# Reading a minibinder's interface with guanylate kinase

The starting design is a 78-residue minibinder, largely helical with a loose, highly charged tail, and it finds no convincing resting place on its target, guanylate kinase. All structures and binding outcomes here come from computation, not measurement.

Target: MATHDDVRQAARLTVLAGPSGAGKDSVTALVRARSPGLWRAVPMTTRPRRHHEVDGVHYRFVDRAEFARLLEAGQLLEWSDIGAYRYGTPREPVRNWLSAGRPVLLTIDLRGARQVRAAMPEARLVYLAPPGDDGRAAGPEFDVTIVNDVVERAADELVGLLGSSSLTPT

Starting binder: EDFLEKFLSDDEKEKFIEMAYLIYLLLKDILKKAKNGKMTRPQLIEDLAWIYSLLIDYLEDDDDDDDYFDYYKRRKKR

Folding the sequences together gives this model.
């Protein structure tokens, strides 16, 4: 690494997961707005786009055949079936941003978080507990629990974690 | 002699305030980035798309198939 100028700072994947109603998207929106260097991984879905959703922002919208091709090609970091539809995270954009030294935030369900834990032991898994919940439902795969008592406080706590995880040390 | 609702109920007011406060925080951060010269077009589009989704979710009630993301209901229950 003679010429890389000590660029071995390991950009880290951070996963925000939690139960339905925990406020994951609200926290994610604030964290992303407050963290200009952060890339939010855009999930892929077979669910039809709603009129207010923007392709490439809320989701990458694909049909079931395209989803199946990517899944069979090993191109998904994690995936879940939720209702009649499939959701997954394309692996290549995450790898590319981490390799460029940029932290990545992935907001997913608990099933997807388990897949990421298995696939990327170095990822930081954050459990977002709903208000009034102390996070006792978090499984052992989670490194940190944040209680979403006030969305801006929860977002600040996650921003703090992202800043401290600049974060070569394991 | 009909009674017409002119004002939000206490429950409607609380839900509006929660949504409006989140939008306010997002707009404040967007303006800060714009003033500091750090706003790219893709970033602006993304930030505005999230705000638009918050408004639409408030106006149209959530679908159950959006359990993956929950902008409005983070404090729905105790």
């Amino acid at each position: 690494m003679a010429t890389h100028d000590d660029v071995r700072q390991a950009a880290r994947l951070t996963v925000l997961a939690g139960p339905s109603g925990a406020g994951k998207d609200s926290v994610t929106a604030l964290v992303r707005a407050r963290s200009p260097g952060l890339w939010r991984a855009v999930p892929m879905t077979t669910r039809p786009r709603r009129h207010h959703e923007v392709d490439g922002v809320h989701y990458r919208f694909v049909d079931r055949a395209e989803f199946a091709r990517l899944l069979e090609a090993g191109q998904l970091l994690e995936w879940s079936d939720i209702g009649a539809y499939r959701y997954g995270t394309p692996r290549e954009p995450v790898r590319n941003w981490l390799s460029a030294g940029r932290p990545v935030l992935l907001t997913i369900d608990l099933r997807g978080a388990r897949q990421v834990r298995a696939a990327m032991p170095e990822a930081r898994l954050v459990y977002l507990a709903p208000p009034g919940d102390d996070g006792r439902a978090a499984g052992p795969e989670f490194d940190v629990t944040i209680v979403n008592d006030v969305v801006e406080r929860a977002a600040d706590e996650l921003v703090g974690l992202l800043g401290s995880s600049s974060l070569t040390p394991t | 002699e009909d009674f017409l609702e002119k004002f939000l109920s206490d429950d409607e007011k609380e839900k509006f305030i929660e949504m409006a406060y989140l939008i306010y925080l997002l707009l404040k951060d967007i303006l800060k980035k714009a003033k500091n010269g750090k706003m790219t077009r893709p970033q602006l589009i993304e930030d505005l798309a999230w705000i638009y989704s918050l408004l639409i979710d408030y106006l149209e009630d959530d679908d159950d198939d959006d359990d993956y993301f929950d902008y409005y209901k983070r404090r729905k229950k105790r």

Every mutation is in the binder, and each design is built on and compared with the running best.

## 1. What does L26->T + R74->T + R78->F do to binding?

Predicted binding weakens. The mutations shrink a helix 2 leucine and remove positive charge from the tail, but with no reliable pose, contacts cannot explain the loss.

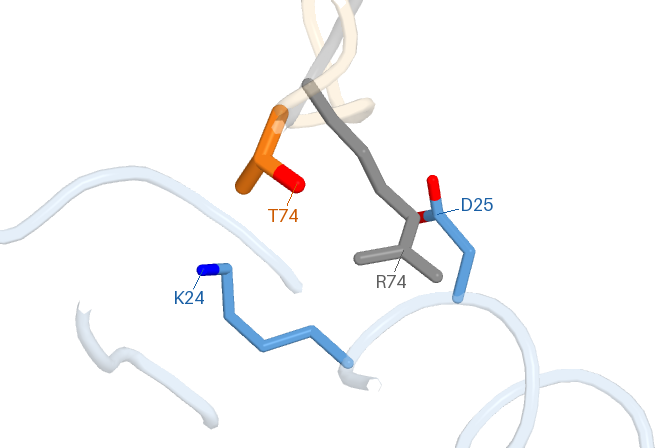
R74->T near target K24 and D25, old binder overlaid on the new pose, with old side chains gray, new ones orange and target residues blue. Throughout, dashed lines are the polar contacts of just the one model drawn; the description keeps to bonds found in a majority of the models.

## 2. Assuming E60->R + R75->K, is binding predicted to drop?

No, it is predicted to stay level. One loop charge reverses and another is conserved, while the pose remains uncertain. The start stays the running best.

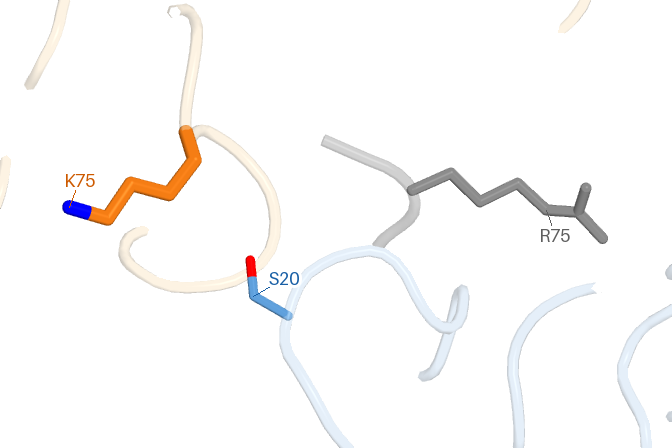
R75->K near target S20, old and new binders overlaid.

## 3. Does D47->T + D57->F + F69->L affect binding?

It seems to: modelled binding weakens. Helix 3 loses two acids and the tail an aromatic ring, with no trustworthy pose to show which matters.

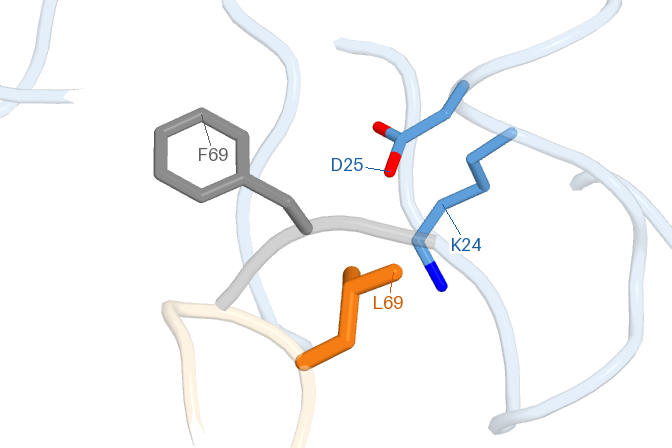
F69->L near target K24 and D25, binders overlaid.

## 4. What happens to binding with L25->M + L26->Q + R75->K?

It is expected to go down. Helix 2 trades neighbouring leucines for more flexible side chains, one polar, and the binder still fails to settle.

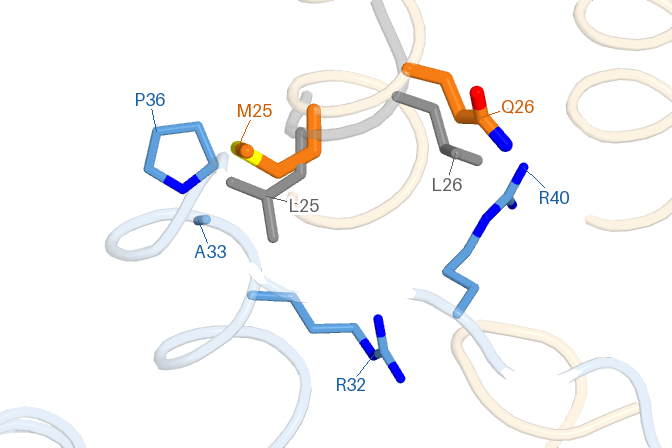
L25->M + L26->Q near target R32 and A33, binders overlaid.

## 5. What consequence does D47->N + A49->G + D67->S have?

Computed binding becomes weaker. Glycine may loosen helix 3, and two negative charges disappear, but the placement is too uncertain to assign a cause.

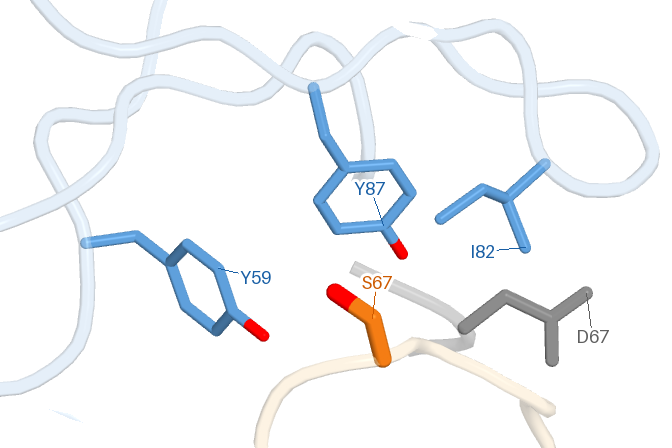
D67->S near target Y59, I82 and Y87, binders overlaid.

## 6. Suppose we introduce D66->L + Y68->E: should binding fall?

No, the prediction holds about steady. Shifting an acid and a hydrophobic group along the tail leaves the pose unresolved, and neither mutation is kept.

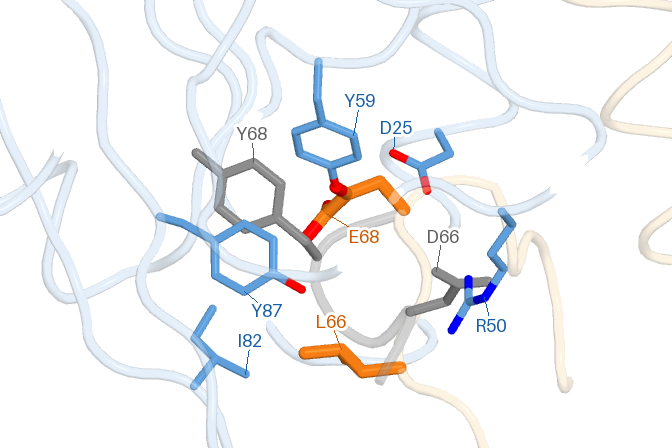
D66->L + Y68->E near target R50, Y59 and Y87, binders overlaid.

## 7. Does D65->G + Y68->K + F69->Y make a difference?

It doesn't appear to: predicted binding is about the same. A pose does emerge, with the tail's K68 against target I82, Y69 against target Y87 and G65 making no lasting contact. Still, the start remains the running best.

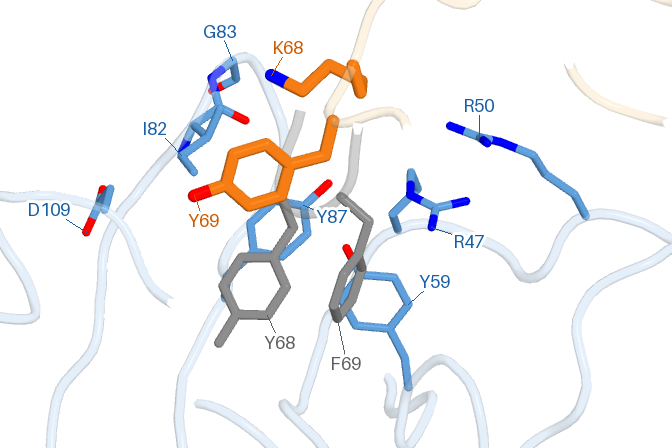
Y68->K + F69->Y near target I82 and Y87, binders overlaid.

## 8. Where does binding go with E18->R + D57->N?

Up, in the prediction. The previously unplaced binder settles, with N57 on helix 3 hydrogen-bonding to target H52, while R18 on helix 2 has no steady partner. A neutral amide plausibly suits this acid-bordered site better than aspartate, though the mutations are not separated. Both carry forward.

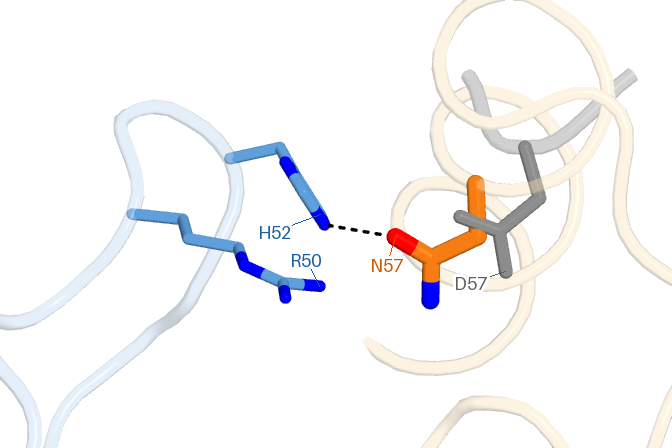
D57->N with target R50 and H52.

## 9. How does S53->Y + D63->E + Y71->S change binding?

Modelled binding becomes much stronger. On helix 3, S53 reached only target H58, whereas Y53 also lies against target D25 and E53, suggesting that the ring fills unused space. In the tail, position 63 stays free and position 71 gives up a faint touch on target Y87.

The pose shifts too. Binder L54 meets target D25, D70 forms a salt bridge with target K24, and D66 loses its hydrogen bonds to the backbone of target G21, A22 and G23. All three mutations join the running best and share the credit.

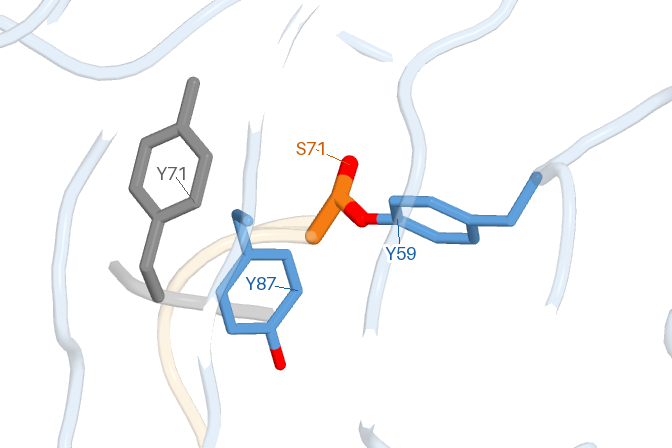
Y71->S near target Y59 and Y87, binders overlaid.

## 10. With L22->Y + D70->H + Y72->M, is binding expected to drop?

Yes, it is predicted to drop sharply. On helix 2, L22 rested on target S26 and L30; Y22 keeps S26 but swaps L30 for V151. In the tail, H70 exchanges the salt bridge to target K24 for a hydrogen bond to target D25, and the previously free position 72 gains a backbone hydrogen bond to target S20. Extra bulk at 22 or the lost charge pair could be responsible.

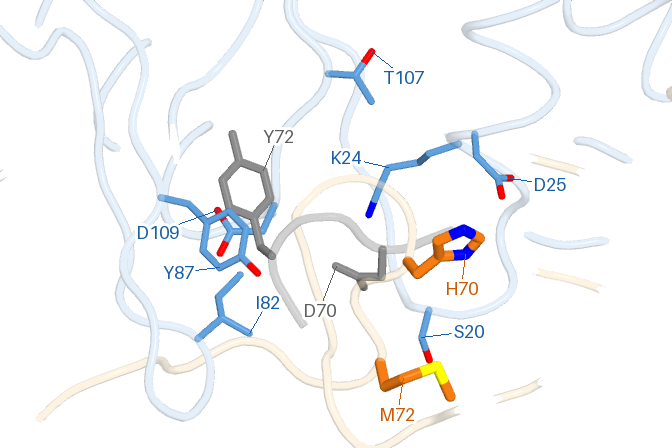
D70->H + Y72->M with target S20, K24 and D25.

## 11. Does L54->V + N57->D + K76->Y affect binding?

It seems to: computed binding weakens greatly. V54 no longer reaches target D25, and D57 loses the hydrogen bond to target H52 while bringing negative charge close to that same D25. Repulsion is a plausible contributor. Tail position 76 stays out of contact.

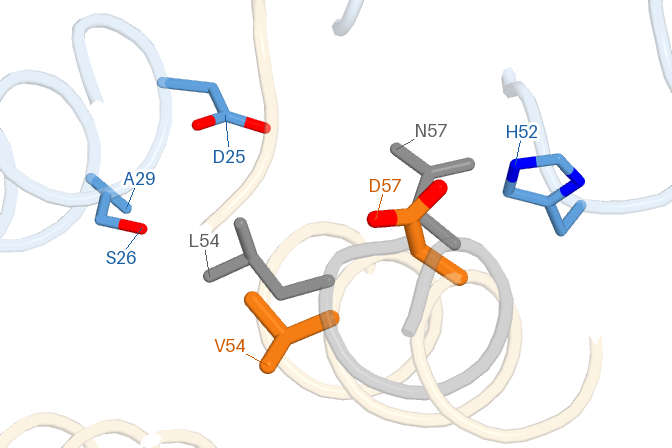
L54->V + N57->D with target D25 and H52.

## 12. What happens in the L54->N + R74->L variant?

Predicted binding goes down. Leucine's packing on target D25 gives way to an asparagine that only grazes target S26 and A29, while position 74 remains free. Binder K28 also approaches target R34, an unfavorable pairing of positive charges.

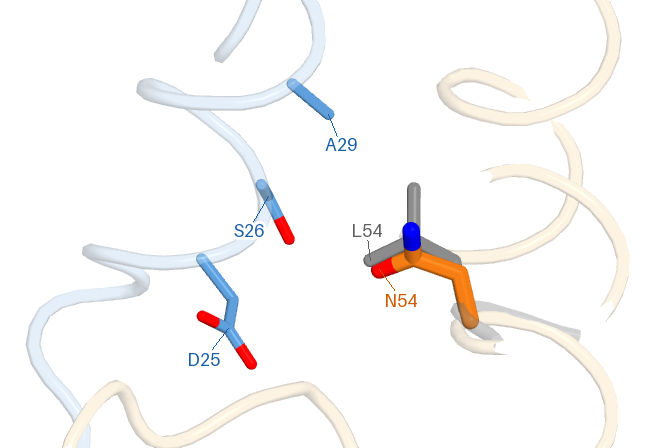
L54->N with target D25, S26 and A29.

## 13. What is the effect of L25->E + L54->M?

Modelled binding becomes weaker. L25 on helix 2 lay against target L30 and E152. Glutamate gains a salt bridge to target R34, but loses L30 and puts like charge beside E152, probably a poor trade. Meanwhile, position 54 moves from target D25 to A29.

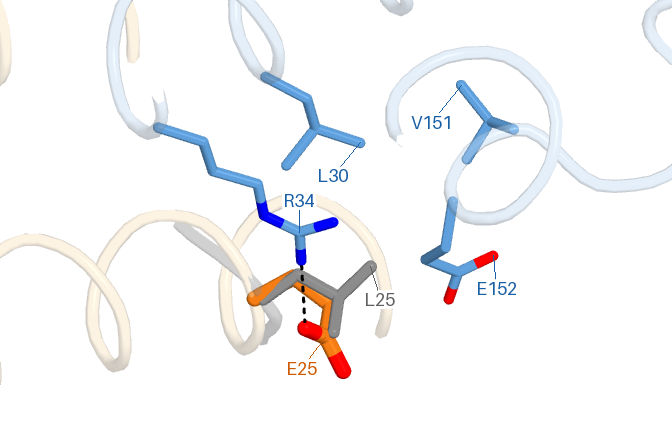
L25->E with target L30, R34 and E152.

## 14. Assuming L54->A + D67->N, does predicted binding decline?

No, it stays roughly level. A54 loses target D25, while the previously free position 67 packs against and hydrogen-bonds to target Y59. Either the changes offset each other or leucine's contact is dispensable. The running best keeps L54 and D67.

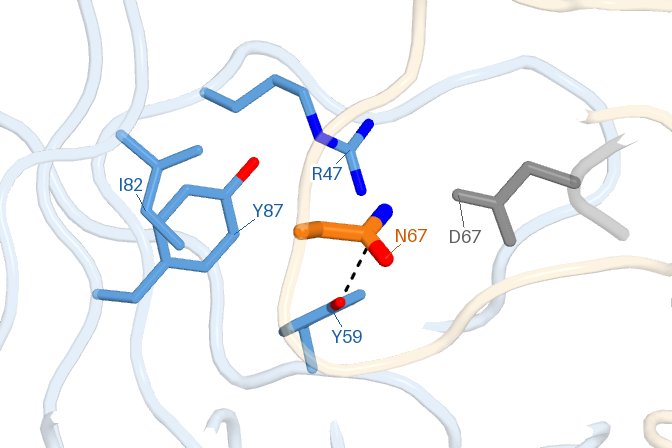
D67->N near target Y59 and Y87, binders overlaid.

## 15. Does Y53->R + L54->Q alter binding?

Apparently so: predicted binding falls steeply. R53 still lies against target D25 and H58 and adds salt bridges to target D25 and E53, while Q54 replaces packing on D25 with a hydrogen bond. These attractive-looking contacts don't explain the loss. Perhaps stripping water from such polar groups costs more than pairing them returns.

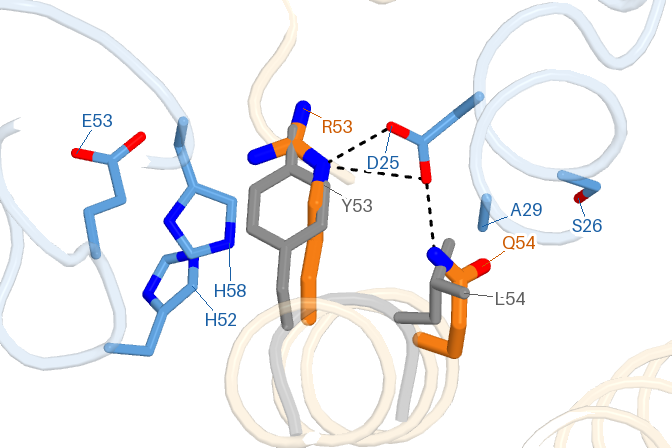
Y53->R + L54->Q with target D25, E53 and H58.

## 16. What becomes of binding with L22->A + D62->Y?

It is predicted to rise. Where L22 pressed on target S26 and L30, A22 only brushes them and V151. Loop residue D62 had no steady partner, but Y62 lies against target R50 and H52, both good partners for an aromatic ring. Binder L54 also gains target S26, and D67 hydrogen-bonds to target Y59. A smaller residue at 22 may ease the fit, consistent with design 10, though neither mutation is isolated. Both carry forward.

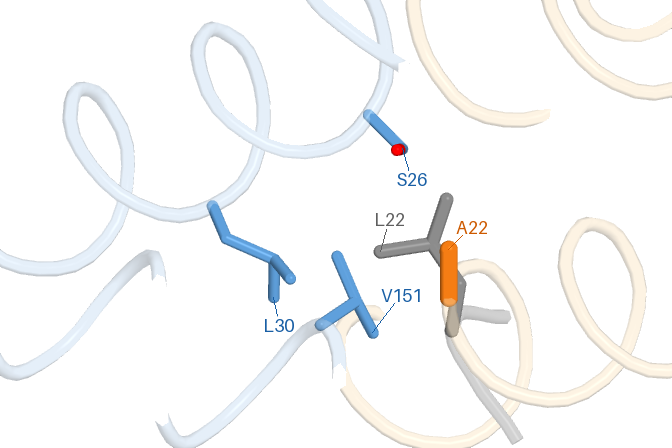
L22->A with target S26, L30 and V151.

## 17. What consequence does K38->R + I56->V have?

Essentially none is predicted. Loop position 38 stays positive and out of contact, and the smaller V56 on helix 3 still reaches target H52. The running best is unchanged.

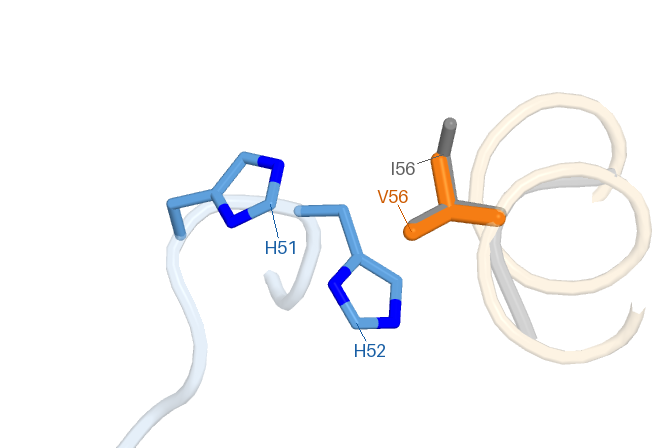
I56->V with target H51 and H52.

## 18. Given W50->E + F69->Y, is binding predicted to drop?

Yes, severely, and the pose becomes unreliable. W50 on helix 3 had spanned target D25, T28, A29, R32, V57 and H58, while the tail's F69 nestled among target D25, T28, H58, Y59 and T107. Replacing a broad ring with an acid near D25 is a likely cause, but tyrosine's added hydroxyl may also fit poorly.

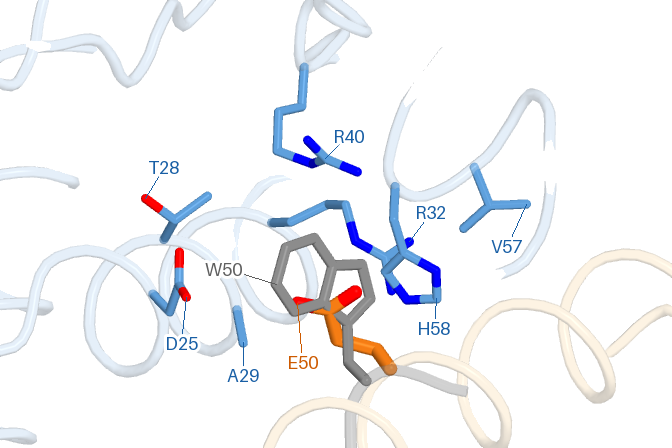
W50->E with target D25, R32, V57 and H58.

## What this target wants

The best design overall is number 16, with a confident modelled interface and far better predicted binding than the start. It carries E18->R + L22->A + S53->Y + D57->N + D62->Y + D63->E + Y71->S.

Final binder: EDFLEKFLSDDEKEKFIRMAYAIYLLLKDILKKAKNGKMTRPQLIEDLAWIYYLLINYLEDYEDDDDYFDSYKRRKKR

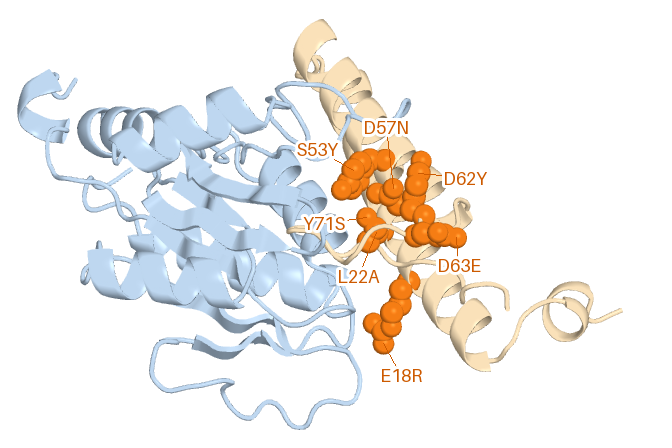
The final complex, target pale blue and binder pale orange, with mutated side chains as orange spheres.

The predictions favor an aromatic core: binder W50, Y53 and F69 around target H58, Y62 against target R50 and H52, and Y68 among target Y59, I82 and Y87, hydrogen-bonding to target E78. Binder N57 offers target H52 a neutral hydrogen bond. They also favor nonpolar L25 and L26 against target L30, with a small residue at 22. Leucine suits 54, although alanine is tolerated alongside N67.

Around this core, binder acids meet target arginines: D29 with R34, E46 and D47 with R32, and D67 with R47. Binder R18 reaches target P131 and the backbone of D149.

Since mutations always come in groups, single-position preferences remain inferences. The predictions disfavor acids at binder positions 25, 50 and 57, near the target's own acids, as well as a bulky ring at 22 and trading the packing at 53 and 54 for polar contacts.